Substitutions in a nanobody against Aeromonas poly(3-hydroxybutyrate) depolymerase

The binder covers a helical surface of poly(3-hydroxybutyrate) depolymerase from Aeromonas, where leucines and aromatic rings lie beside polar and acidic side chains. It is a 122-residue nanobody with three binding loops, CDR1 to CDR3. All structures and outcomes here are computed predictions, unverified by measurement.

Target sequence: MFLYEPRSSGSLSTIQISRQHQLGLAGARLAAEAIAADLASNYQLDMEWSEAHLLEFKGSGVEGSLTLGESQLELEVNLGLFLLPLRSTLEQEILDYMAHRIPCPAG

Starting binder: QVQLVETGGGLVQAGGSLRLSCAASGNSYIIYAMGWYRQAPGKQRELVAAILSDGITKYADSVQGRFTISRDNAKNAVYLQMNSLTPEDTAVYFCNARAYRPGRLGRPLEYWGQGTQVTVSS

Folding the sequences together gives this model.
Amino acid sequence: MFLYEPRSSGSLSTIQISRQHQLGLAGARLAAEAIAADLASNYQLDMEWSEAHLLEFKGSGVEGSLTLGESQLELEVNLGLFLLPLRSTLEQEILDYMAHRIPCPAG
Amino acid sequence: QVQLVETGGGLVQAGGSLRLSCAASGNSYIIYAMGWYRQAPGKQRELVAAILSDGITKYADSVQGRFTISRDNAKNAVYLQMNSLTPEDTAVYFCNARAYRPGRLGRPLEYWGQGTQVTVSS
Repeated sequence: MFLYEPRSSGSLSTIQISRQHQLGLAGARLAAEAIAADLASNYQLDMEWSEAHLLEFKGSGVEGSLTLGESQLELEVNLGLFLLPLRSTLEQEILDYMAHRIPCPAG
Repeated sequence: QVQLVETGGGLVQAGGSLRLSCAASGNSYIIYAMGWYRQAPGKQRELVAAILSDGITKYADSVQGRFTISRDNAKNAVYLQMNSLTPEDTAVYFCNARAYRPGRLGRPLEYWGQGTQVTVSS
């Protein structure tokens, strides 16, 4: 009998997004700095580069990290209890935002 | 912008009951949580009860079993039934709403009522 599990069910309080790019590490760092500035302005977040390619953030009922790679970005956002009803809304808005700021490579 | 109007506070003898009501008005926002906090003189404001838009409730340990929070989605209103009141429940009770403005990573916002006094006498 075959059981299909379409995705690993992470915590319902966690948003995980992987995004491909063609910016390289240096370009990804510049994009991440711009994204961090926007998020800090909109969400009152405390942000810190804890490693050269790892941005950590916390505030406004969320915490998480953005990890930079040569050809992909990995975003993790952990939601506090009160934001759980917004999980799918927030995930979609983050996906839309990233699509505008970091175009997906063709093919 | 969300406006919160609280009613139902007052003076009651120990063992008695009160029902607080809070109605939210405003537009362009999703209210994803509502509830009550309370603050007694000289103490920090503390969560009493909250109800999320999906119906999940949370209570402070000190009120569990005595207080019941409920919501009327059609009216954007939340109610707190407070039973078996004791003098330790005396405080100003503040309605709280957590709202979200959709679009371009809209930001969560927190709104507070002006508070209603609950006084429980011996």

Numbering runs sequentially along each chain, following no antibody scheme. Each design is made from the best design so far.

1. Binder S53 in CDR2 grazes target P85, and the backbone of G103 in CDR3 hydrogen-bonds to target E93. What does S53Y/G103S do to affinity? Prediction: It lowers it greatly. No reliable complex emerges. Tyrosine may crowd the interface, or serine may distort the loop near target E93, but the effects cannot be separated.

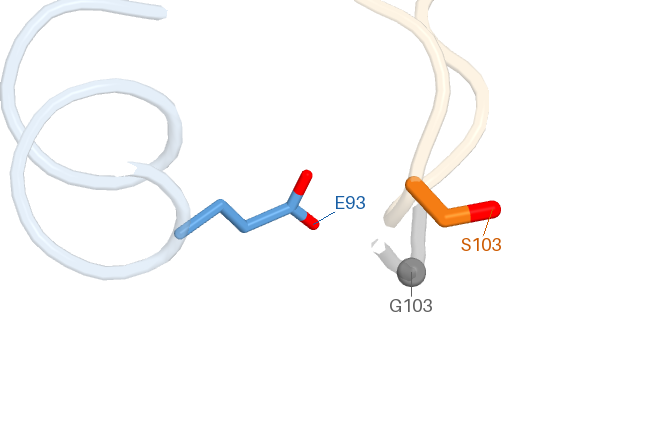
G103S near target E93, overlaid on the earlier design, with the old side chain gray, the new one orange and target residues blue. The close-ups each come from a single predicted structure, whose polar contacts are dashed; the text follows the consensus of the predictions, so the two can differ.

2. Binder R107 in CDR3 rests against target Y43. Does R107N gain or lose affinity compared with the starting design? Prediction: It loses a great deal. The binder's placement becomes uncertain. Asparagine may be too short and polar to cover the ring as arginine does.

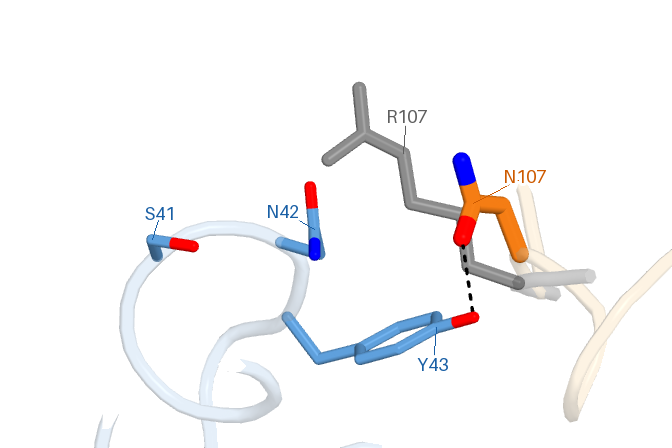
R107N beside target S41, N42 and Y43.

3. Binder R98 in CDR3 lies against target F82. Which binds more tightly, R98G or the starting design? Prediction: The starting design does. The variant has no dependable binding arrangement. Removing the side chain probably leaves part of the target's ring uncovered.

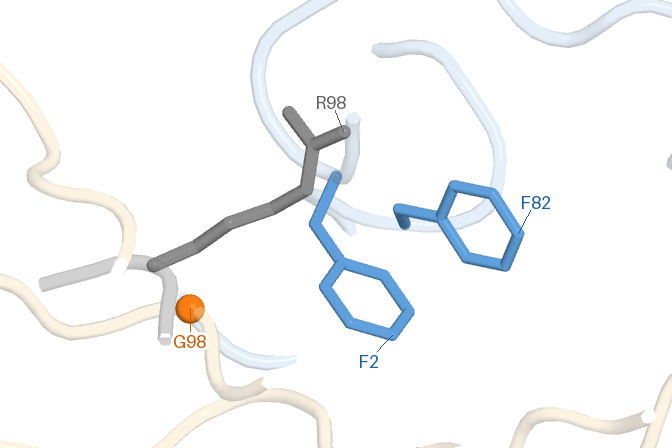
R98G with target F2 and F82.

4. Binder G103 bonds through its backbone to target E93, while its neighbour R104 brushes target N42 and E93. How does G103T/R104I bind compared with the starting design? Prediction: It binds more weakly. Its contacts cannot be assigned. Adjacent beta-branched residues may restrict the turn of CDR3, although neither is tested alone.

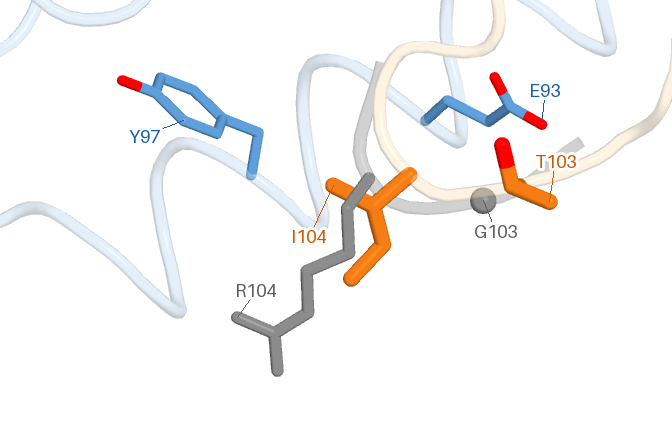
G103T/R104I with target E93 and Y97.

5. Binder Y100 in CDR3 touches target L86, T89, L90 and E93, hydrogen-bonding to the last, and binder R107 meets target Y43. What does Y100F/R107Y do to affinity? Prediction: It lowers it sharply. The modelled complex is unreliable. Phenylalanine lacks the hydroxyl that can bond to glutamate, but replacing arginine could also account for the loss.

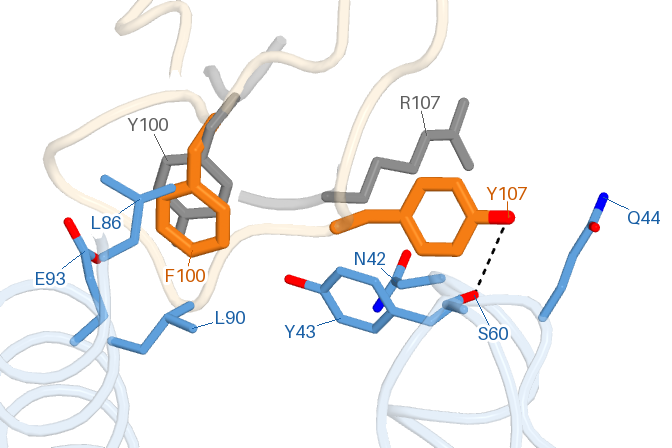
Y100F/R107Y among target residues including Y43, L86, L90 and E93.

6. Binder R101 in CDR3 makes no lasting contact with the target. Does R101V gain or lose affinity compared with the starting design? Prediction: It loses affinity. The binder cannot be placed with confidence. Direct contacts do not explain this, though valine might alter the loop's shape.

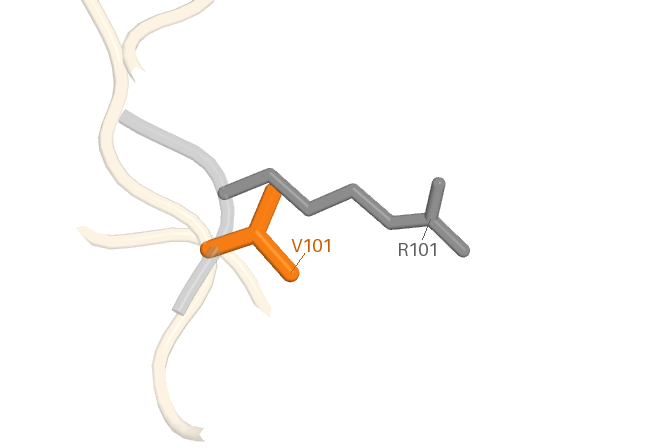
R101V, with no target residue near enough to draw.

7. Binder Y32 in CDR1 sits against target F82, L83 and L86, and A50 in CDR2 also meets target F82. Which binds more tightly, Y32H/A50Y or the starting design? Prediction: The starting design, by far. No clear binding mode remains. Histidine may cover this hydrophobic patch poorly, and tyrosine may not fit in alanine's space.

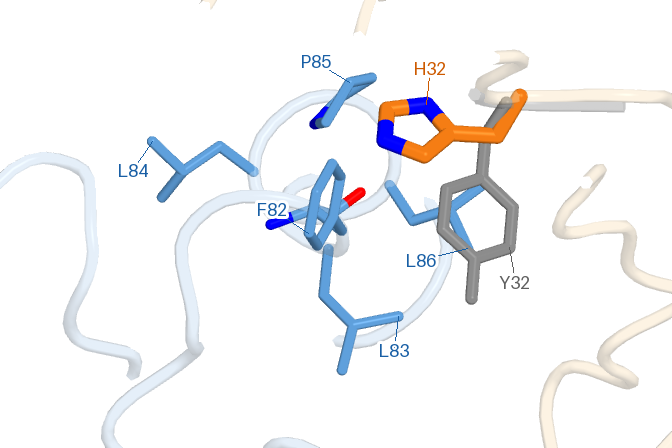
Y32H overlaid on the earlier design, with target F82 through L86.

8. Binder R107 still leans on target Y43. How does R107G bind compared with the starting design? Prediction: It binds more weakly. Its position on the target is unresolved. Like the result with asparagine, this suggests that arginine's long side chain is useful, though the contacts do not explain why glycine costs less.

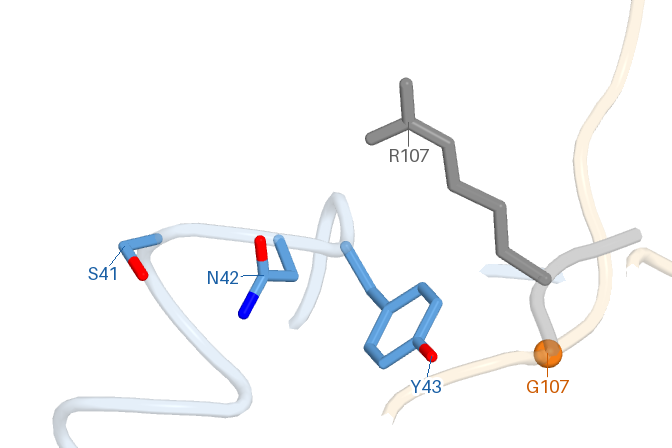
R107G beside target S41, N42 and Y43.

9. Binder P108 in CDR3 touches target L83. What does P108F do to affinity? Prediction: It raises it, and P108F is carried forward. Phenylalanine keeps target L83 and reaches Y43 and L90, while binder L52 gains contact with target L81. Binder L105 loses its backbone hydrogen bonds to target Y43 and E93 and its contact with target I94. The larger ring probably buries enough hydrophobic surface to outweigh those losses.

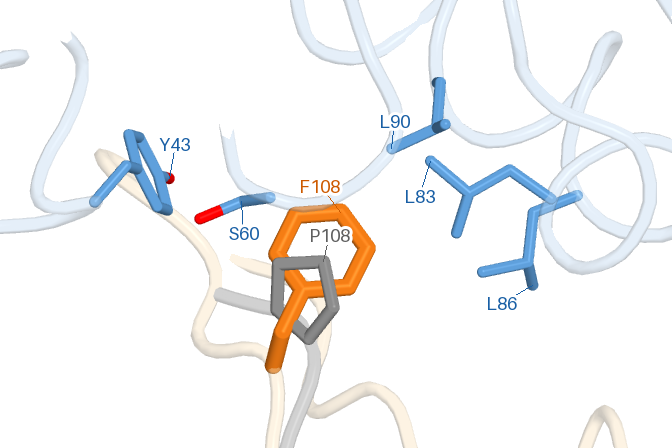
P108F with target Y43, S60, L83, L86 and L90.

10. Binder Y32 covers target F82, L83 and L86, and D54 in CDR2 rests on target P85. Does Y32R/D54E gain or lose affinity compared with the best design so far? Prediction: It loses heavily. No trustworthy interface is found. Charged arginine is probably a poor replacement for a ring among nonpolar side chains, though the longer glutamate may contribute.

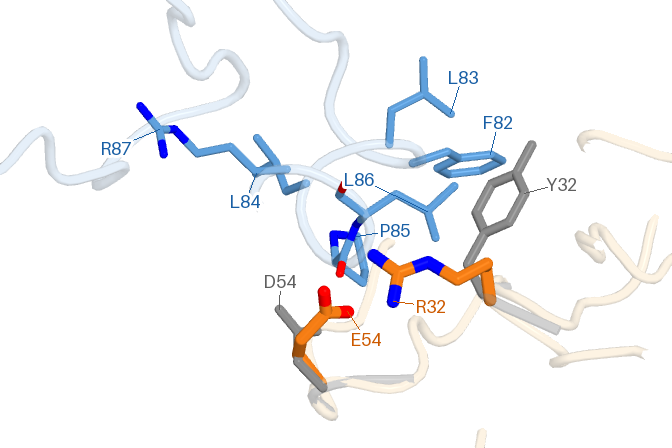
Y32R/D54E overlaid on the earlier design, with target F82 through R87.

11. Binder A50 touches target F82, while binder R104 now lies against target Y97 and H100 and hydrogen-bonds to that histidine. Which binds more tightly, A50V/R104Q or the best design so far? Prediction: Neither; they look about equivalent, and the pair is not kept. Valine retains target F82, while glutamine only skims target E93. Binder L105 gains contact with target E93 and I94, but target Y43 loses its bond to the binder's G106 backbone and its contact with binder F108. Gains and losses may roughly cancel.

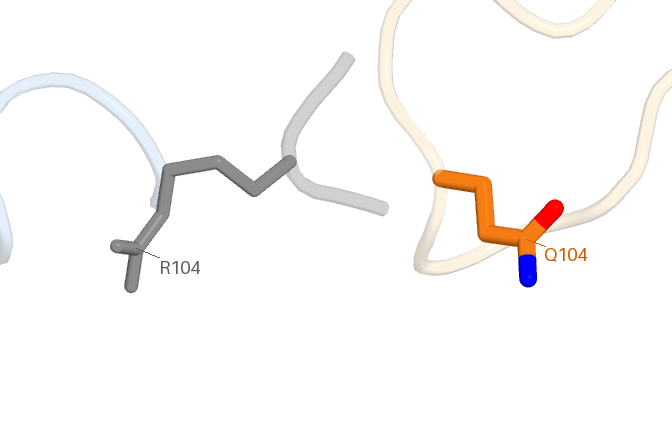
R104Q, with the old binder overlaid on the new arrangement and no target residue near enough to draw.

12. In CDR3, binder L105 contacts target N42 and Y97, and binder F108 contacts target Y43, L83 and L90. How does L105S/F108T bind compared with the best design so far? Prediction: It binds far more weakly. The variant has no well-defined placement. Small polar side chains probably cannot replace the hydrophobic surface removed, though each one's share is unknown.

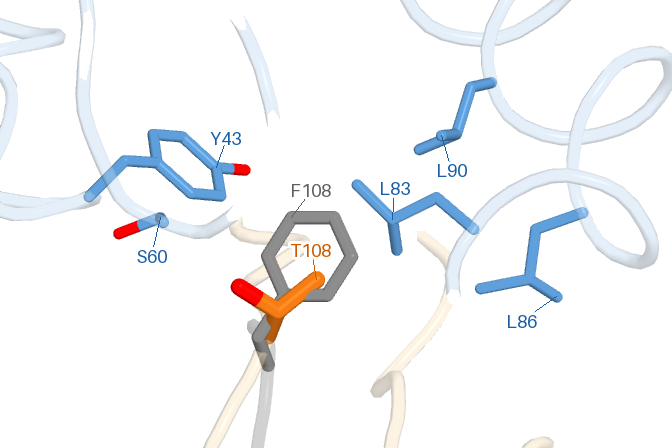
F108T with target Y43, S60, L83, L86 and L90.

13. Binder D54 meets target P85, and binder R98 meets target F82. What does D54N/R98K do to affinity? Prediction: It raises it, and both substitutions join P108F. Asparagine and lysine keep the same partners, so the contacts do not explain the gain. A neutral amide may suit the nonpolar proline better, or lysine may fit more neatly against the ring.

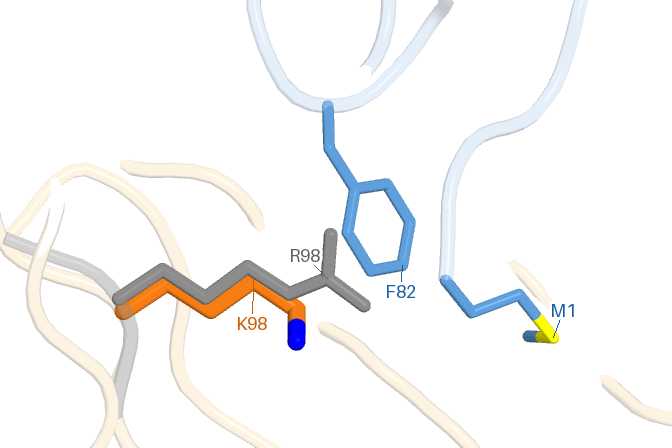
R98K with target M1 and F82.

14. Binder K58 in CDR2 lies along target L81, and the backbone of G106 in CDR3 hydrogen-bonds to target Y43. Does K58E/G106S gain or lose affinity compared with the best design so far? Prediction: It loses a great deal. Glutamate still touches target L81, serine bonds to target Y43, and binder Y100 gains a hydrogen bond to that same residue. Binder F108 reaches target S60, but binder L105 leaves target Y43 and Y97. Serine may reshape the loop at the expense of that packing, or the charge reversal may be costly.

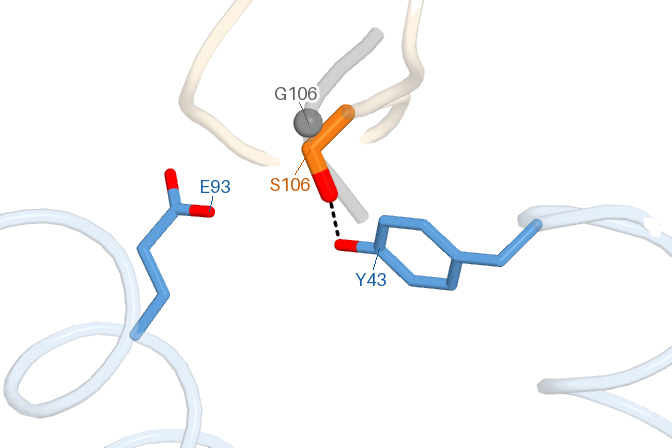
G106S with target Y43 and E93.

15. Binder K98 touches target F82, and binder L105 sits against target Y43 and Y97. Which binds more tightly, K98R/L105P or the best design so far? Prediction: The best design so far does. Arginine keeps target F82, while proline contacts target N42 and Y43 but not Y97. Proline's shorter reach and rigid backbone may be responsible, as may the return to arginine.

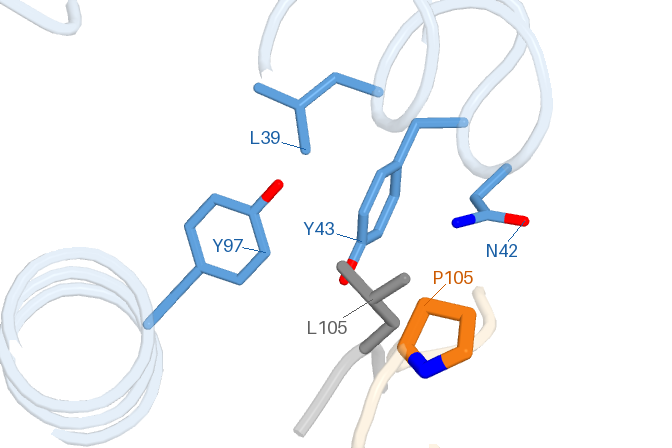
L105P with target L39, N42, Y43 and Y97.

16. Binder T57 in CDR2 has no persistent target contact, and binder R104 now only grazes target Y97 and H100. How does T57I/R104G bind compared with the best design so far? Prediction: It binds more tightly, and both substitutions are kept. Isoleucine likewise makes no stable contact, glycine brushes target E93, and binder I56 gains contact with target L81. The benefit may be indirect, with isoleucine adjusting CDR2 or glycine easing the turn in CDR3.

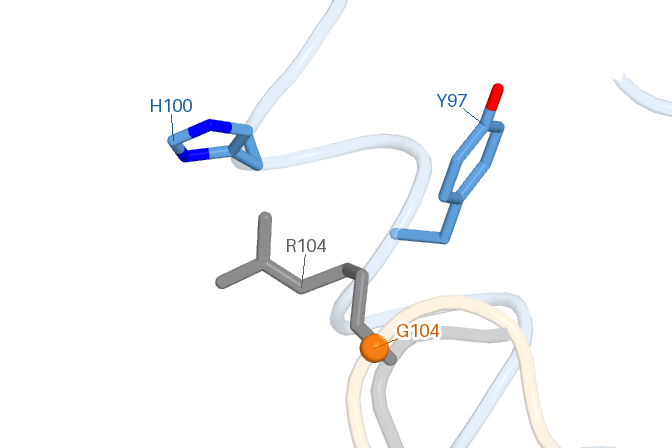
R104G with target Y97 and H100.

The best design overall carries D54N/T57I/R98K/R104G/P108F. Its interface is modelled with confidence, and it is predicted to bind far more tightly than the starting design.

Final binder: QVQLVETGGGLVQAGGSLRLSCAASGNSYIIYAMGWYRQAPGKQRELVAAILSNGIIKYADSVQGRFTISRDNAKNAVYLQMNSLTPEDTAVYFCNAKAYRPGGLGRFLEYWGQGTQVTVSS

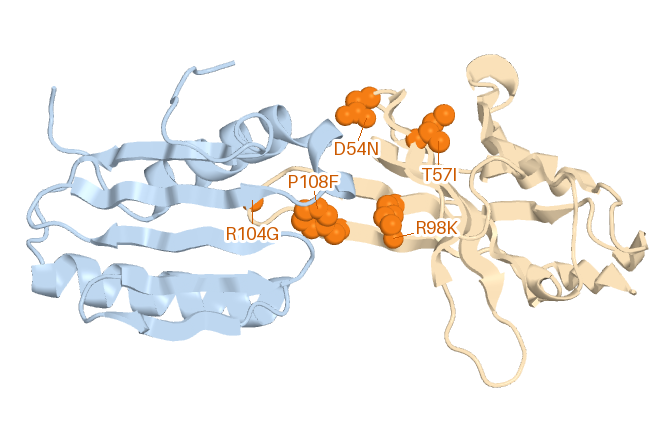
The whole final complex, with the target pale blue, the binder pale orange and side chains that differ from the start as orange spheres.

The predictions favor a binder that covers the target's hydrophobic stretch from L81 to L86. Binder Y32 supplies a ring and surrounds target F82 together with A33, L52, a small residue at 50 and a long side chain at 98. Binder I56 and K58 cover target L81, and binder N54 meets target P85. Neutral N54 and K98 are favored as a pair, as are I57 and G104, which make little direct contact.

In CDR3, the predictions favor phenylalanine at 108 against target Y43 and L83, the only gain traced to a single substitution, and leucine at 105 against target Y43 and Y97. They also favor keeping binder Y100 and G103 for hydrogen bonds to target E93, and binder G106 for its backbone bond to target Y43.

The predictions argue against the tested replacements of binder R101 and R107, even though neither is a main contact in the final interface. With less certainty, because the evidence comes from paired substitutions, they also disfavor histidine or arginine at 32, a large ring at 50, small polar residues at 105 and 108, proline at 105, glutamate at 54 or 58, and added side chains at 103 and 106.